# Antibody Fv variants against a Lachnospiraceae poly(A) polymerase

The starting design is an antibody Fv that sits with loops from both chains against a largely helical patch of its target, a poly(A) polymerase from Lachnospiraceae. All structures and binding outcomes here come from prediction, and none is measured.

Target sequence, possibly a single domain: MKLKKNINVQAFLETVKKCDGNVYFKTIEGDQLNLKSLLSQYILVSIIENRELIRNGIIEYSMEADAPMLAQFLE

Starting design: VH: QVQLQQSGPRLVRPSQTLSLTCAISGDSIDSDNVIWSWIRQSPSRGLEWLGRTFAKMPGANDYAVSVKSRITVNPDTSRNQFTLQLNSVTPEDTALYYCARLYLEDTFGGSPYYDYWGQGTLVTVSS VL: QSALTQPASVSGSPGQSITISCTGTSSDVRYIEHINWYQQHPDKAPKVLLYEVSKRASGVSSRFSGSKSGNTASLTISGLQAEDQADYHCSSIPLDLPEVFGGGTKLTVL

H: and L: mark the binder's heavy and light chains, and unprefixed residues belong to the target. Numbering runs sequentially along each chain, without an antibody scheme.

The starting interface is mostly hydrophobic. H:Ile35 rests on Leu39, H:Phe54 on Leu39, Tyr42 and Ile43, H:Leu104 on Leu38, Leu39 and Tyr42, and H:Pro112 on Tyr42. L:Leu95 lies against Leu13, Gln41, Tyr42 and Val45. L:Ile93 meets Tyr42 through packing and a backbone hydrogen bond, and L:Arg30 hydrogen-bonds to Gln10. Each design is made from and compared with the template, the best design so far.

Design 1. Once H:phenylalanine 108 to isoleucine is in the sequence, affinity is predicted to be about the same. Neither the ring nor the branched side chain holds a steady target contact from this CDR-H3 position, so there seems to be little to lose. The starting design remains the template.

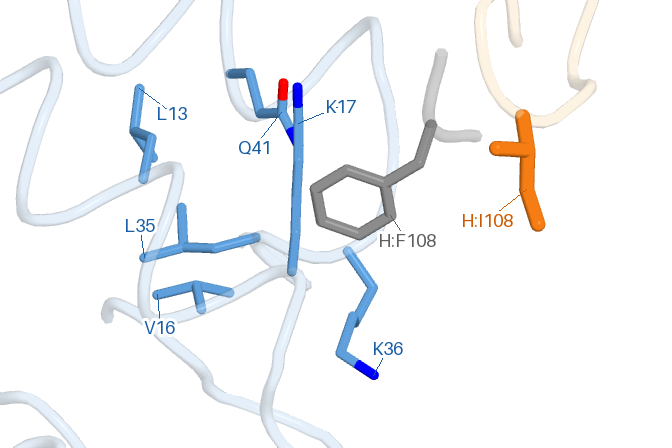
H:phenylalanine 108 to isoleucine, with the old side chain gray, the new one orange, and target residues including Leu13, Val16 and Lys17 blue. Throughout, dashed lines are the polar contacts of just the one model drawn; the discussion ignores those that don't recur across predictions.

Design 2. With H:lysine 56 to arginine, the binder is expected to bind much as before. Both positively charged side chains only graze Asp31 from CDR-H2. Elsewhere, the hydrogen bond from L:Arg30 to Gln10 disappears at no evident cost. The change is not kept.

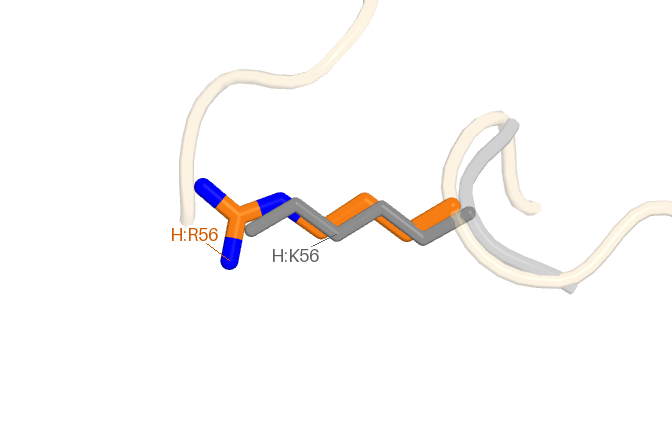
H:lysine 56 to arginine, with no target residue near enough to draw.

Design 3. Here H:aspartate 106 to asparagine and L:arginine 30 to serine are examined. Predicted binding is essentially unaffected. H:Asp106 in CDR-H3 brushes Leu38, whereas the neutral asparagine brushes Ser46 and Ile47 in a different pose of the antibody. In CDR-L1, the short serine gives up the bond to Gln10, again suggesting that it is dispensable. The template stays.

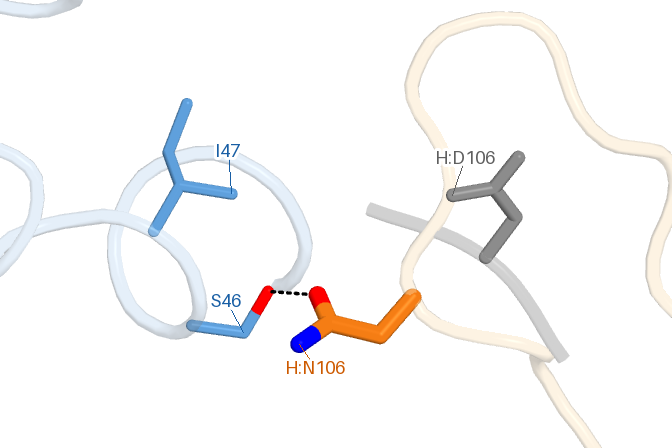
H:aspartate 106 to asparagine beside Ser46 and Ile47, with the old binder laid onto the new pose.

Design 4. The modeled complex suggests that L:leucine 95 to tyrosine leaves binding about level with the template. The CDR-L3 leucine's contacts with Leu13, Gln41, Tyr42 and Val45 give way to packing against Leu33 and Ile43 and a backbone hydrogen bond to Ser37. The antibody sits differently, so the tie does not show that a ring fits the original site. Leucine is retained.

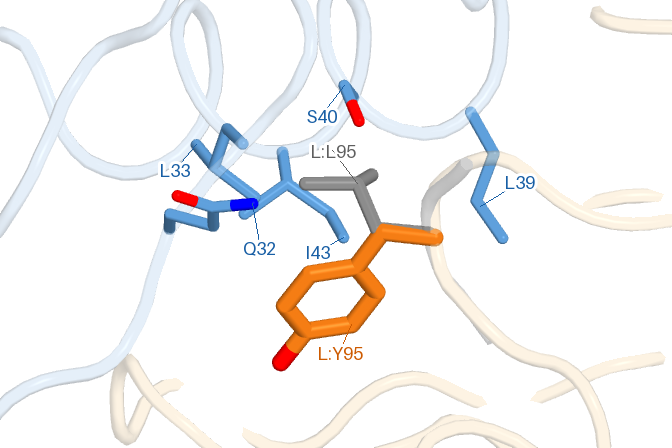
L:leucine 95 to tyrosine near Leu33, Leu39 and Ile43, with the old binder laid onto the new pose.

Design 5. Once H:alanine 60 to threonine and L:proline 94 to glycine are in place, predicted affinity is far lower. H:Ala60 in CDR-H2 lightly touches Ile43, Ser46 and Ile47, and L:Pro94 in CDR-L3 skims Tyr42. The variant cannot be placed reliably on the target. Threonine may crowd the helix, or glycine may slacken the loop, but the effects cannot be separated. Both changes are dropped.

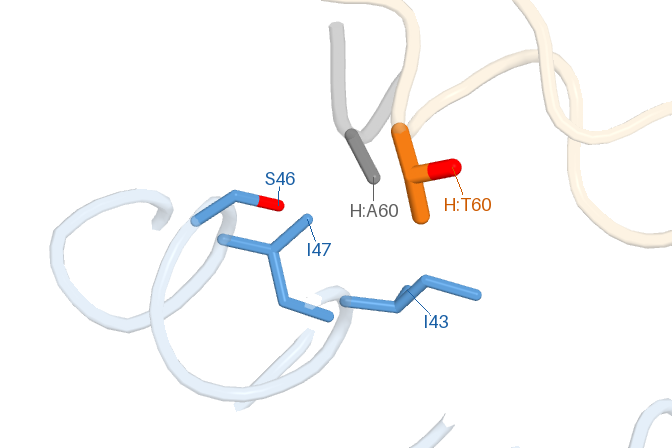
H:alanine 60 to threonine beside Ile43, Ser46 and Ile47.

Design 6. With H:arginine 52 to tyrosine and H:glycine 110 to glutamate, the binder is expected to bind less avidly. H:Arg52 in CDR-H2 just reaches Tyr42 and Ser46, and H:Gly110 in CDR-H3 grazes Leu38. No dependable pose emerges afterward. Losing the arginine or placing a charge near Leu38 could each be responsible, and neither change is kept.

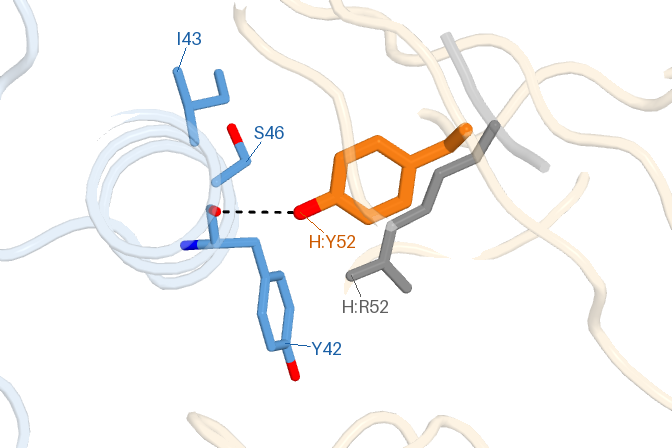
H:arginine 52 to tyrosine beside Tyr42, Ile43 and Ser46.

Design 7. Here H:proline 112 to phenylalanine is examined. Computed binding hardly moves. Both residues lie against Tyr42 from CDR-H3. H:Ile35 and H:Arg52 gain packing on that tyrosine, while L:Ile93 loses its packing and hydrogen bond there and L:Arg30 releases Gln10. The gains and losses plausibly cancel, and the template stands.

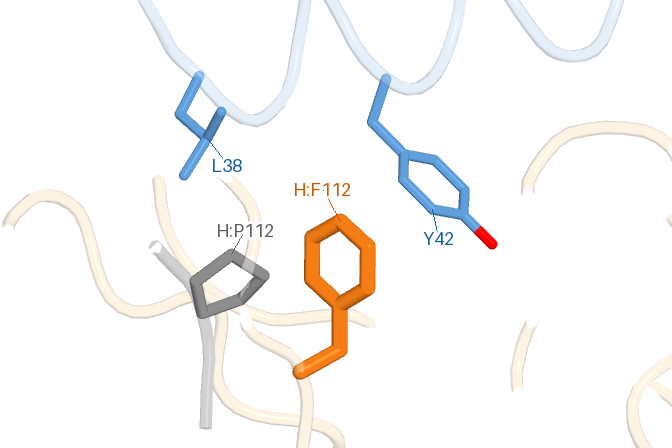
H:proline 112 to phenylalanine beside Leu38 and Tyr42.

Design 8. The modeled complex suggests that H:glycine 59 to asparagine with H:phenylalanine 108 to tyrosine tightens binding. Where glycine merely brushes Ile47, H:Asn59 in CDR-H2 hydrogen-bonds to Glu29. Where phenylalanine has no steady partner, H:Tyr108 rests on Lys17 and hydrogen-bonds to its backbone. The added amide and hydroxyl appear to suit polar groups around the hydrophobic patch, though neither can be credited alone. This design becomes the template.

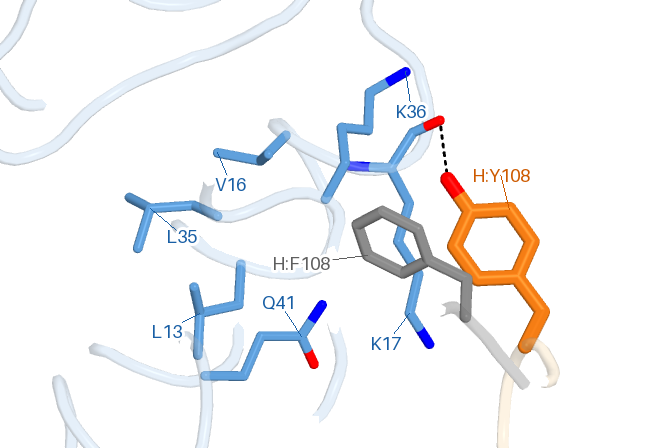
H:phenylalanine 108 to tyrosine near Leu13, Val16 and Lys17.

Design 9. Once H:glycine 109 to aspartate and L:proline 94 to phenylalanine are in the sequence, affinity is predicted to fall sharply. H:Gly109 in CDR-H3 and L:Pro94 make only glancing contact with Lys17 and Tyr42, respectively, and the variant has no trustworthy pose. Glycine and proline often set loop shape, so either replacement may distort a loop. Both are discarded.

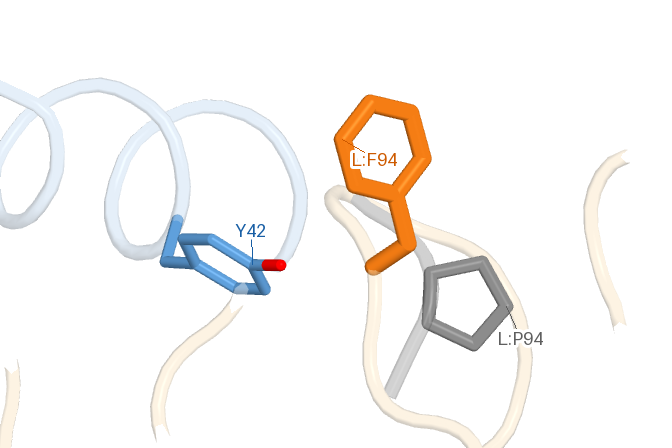
L:proline 94 to phenylalanine beside Tyr42, with the variant laid onto the earlier design's pose.

Design 10. With L:aspartate 96 to glycine, the binder is predicted to hold the target about as before. The CDR-L3 aspartate skims Gln10 and Val45, and glycine skims only Val45. The carboxylate seems to add little in this template, which remains unchanged.

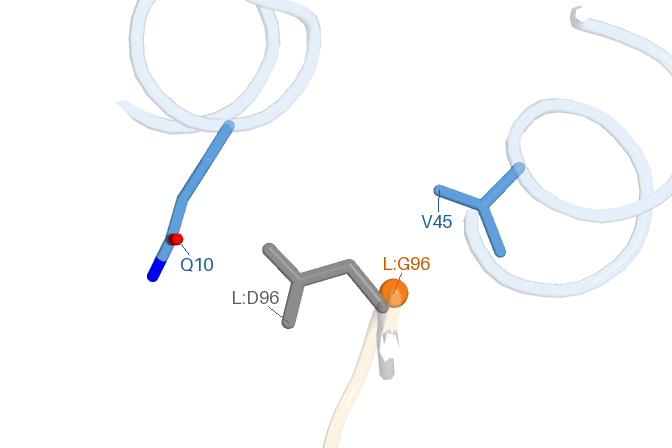
L:aspartate 96 to glycine beside Gln10 and Val45.

Design 11. Here H:arginine 52 to isoleucine is examined. Predicted binding is greatly diminished. Arginine's slight contacts with Tyr42 and Ser46 do not explain so large a loss, and the variant's placement is too uncertain to read. Since design 6 also replaces it and fares worse, the arginine may support the surrounding loops. It stays in the template.

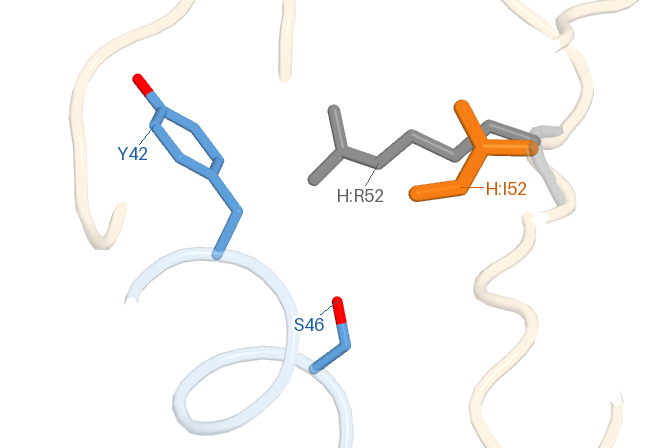
H:arginine 52 to isoleucine beside Tyr42 and Ser46, with the variant laid onto the earlier design's pose.

Design 12. Modeling suggests that H:phenylalanine 54 to methionine with L:arginine 30 to threonine greatly loosens binding. In the template, the CDR-H2 ring covers Leu39, Tyr42, Ile43 and Ser46, while L:Arg30 only grazes Gln10. The variant finds no reliable pose. Trading a broad ring for a flexible chain is the likelier cause, given that design 3 tolerates serine at L:30, but neither change is tested alone. Neither is kept.

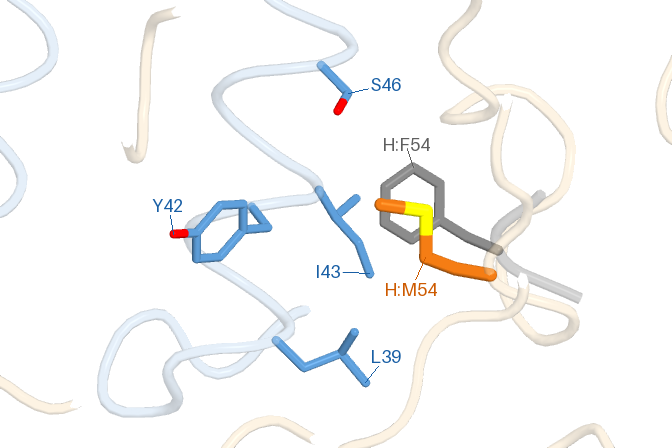
H:phenylalanine 54 to methionine beside Leu39, Tyr42, Ile43 and Ser46.

Design 13. Once H:leucine 104 to phenylalanine is in the sequence, predicted affinity is higher. This CDR-H3 position meets Leu38, Leu39 and Tyr42 before and after, and the larger side chain may cover that nonpolar surface more fully. Elsewhere, H:Met57 gains packing against Leu53, while H:Phe54 loses its packing against Tyr42 and Ser46. This design becomes the template.

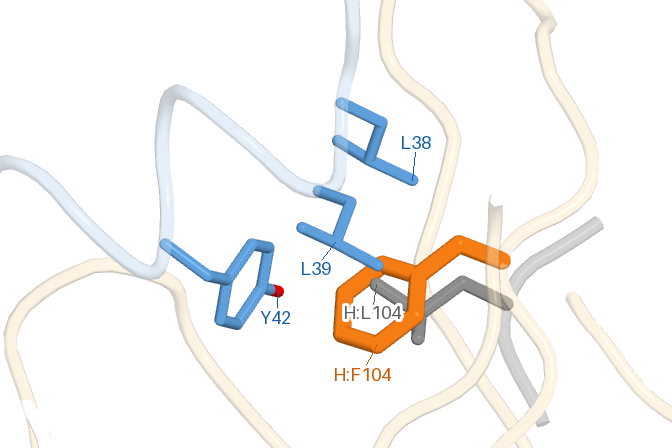
H:leucine 104 to phenylalanine beside Leu38, Leu39 and Tyr42.

Design 14. With H:threonine 107 to tryptophan, the binder is expected to bind less avidly. Threonine has no steady target contact from CDR-H3, whereas tryptophan lies against Asn34, Lys36 and Ser37 and forms a backbone-to-backbone hydrogen bond with Leu38. These added contacts do not explain the decline, though the bulky ring may strain the loop or shield polar groups from water. Threonine is retained.

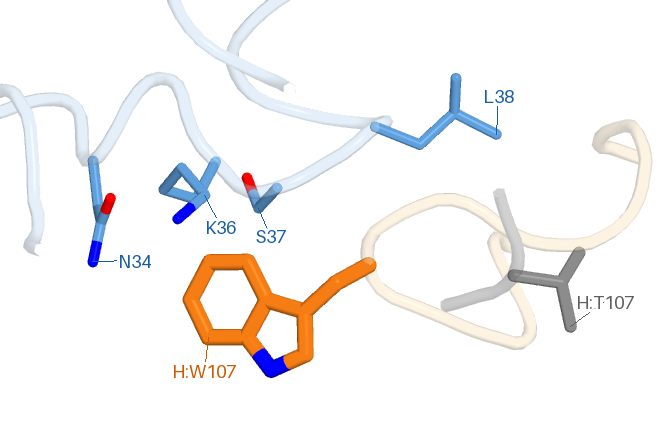
H:threonine 107 to tryptophan near Asn34, Lys36, Ser37 and Leu38, with the old binder laid onto the new pose.

Design 15. Here H:methionine 57 to phenylalanine and H:alanine 60 to asparagine are examined. Computed binding is diminished. In CDR-H2, H:Met57 rests on Asp31 and Leu53, and phenylalanine adds Thr27, Leu33, Ile43 and Ile47. H:Asn60 presses on Ile47, where alanine only brushes Ile43, Ser46 and Ile47. Meanwhile H:Phe54 loses its packing against Leu39, so the combined bulk may shift the loop away from a more useful contact. Neither change is kept.

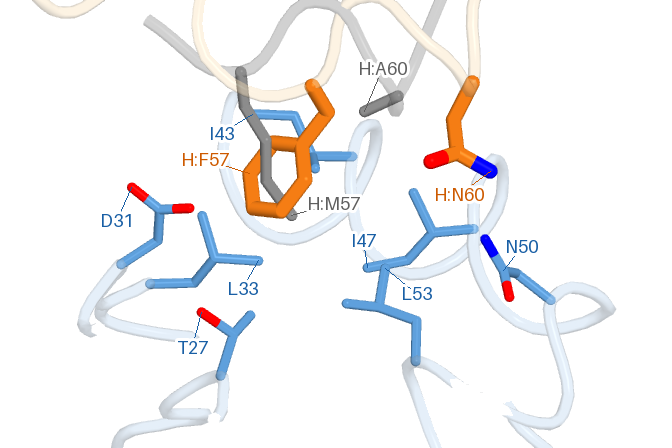
H:methionine 57 to phenylalanine and H:alanine 60 to asparagine near Asp31, Leu33, Ile43, Ile47 and Leu53.

The best overall is design 13, which carries H:glycine 59 to asparagine, H:leucine 104 to phenylalanine and H:phenylalanine 108 to tyrosine. It is predicted to bind far better than the start, with moderate confidence in its interface.

Final design: VH: QVQLQQSGPRLVRPSQTLSLTCAISGDSIDSDNVIWSWIRQSPSRGLEWLGRTFAKMPNANDYAVSVKSRITVNPDTSRNQFTLQLNSVTPEDTALYYCARLYFEDTYGGSPYYDYWGQGTLVTVSS VL: QSALTQPASVSGSPGQSITISCTGTSSDVRYIEHINWYQQHPDKAPKVLLYEVSKRASGVSSRFSGSKSGNTASLTISGLQAEDQADYHCSSIPLDLPEVFGGGTKLTVL

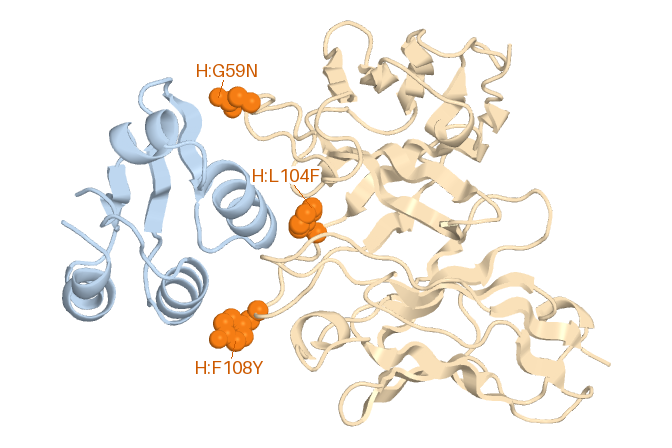
The whole final complex, with the target pale blue, the binder pale orange and the side chains that differ from the start as orange spheres.

Against this target, the predictions favor hydrophobic cover of the helix bearing Leu38, Leu39, Tyr42 and Ile43. Aromatic rings at H:54 and H:104 supply it, supported by nonpolar side chains at H:35, H:112 and L:95, while H:Met57 reaches Asp31 and Leu53. L:Ile93 and L:Leu95 add backbone hydrogen bonds to Tyr42. L:Asp96 bonds to Gln10, although glycine is tolerated there in an earlier template. The polar pair H:Asn59 and H:Tyr108 is also favored, but its hydrogen bonds are not among the final design's steady contacts.

The predictions favor keeping H:Arg52 and, on the weaker evidence of paired changes, H:Phe54, L:Pro94, the small H:Ala60, and the glycines at H:109 and H:110. They disfavor tryptophan at H:107 and enlarging H:57 and H:60 together, both of which touch more of the target yet lower predicted affinity.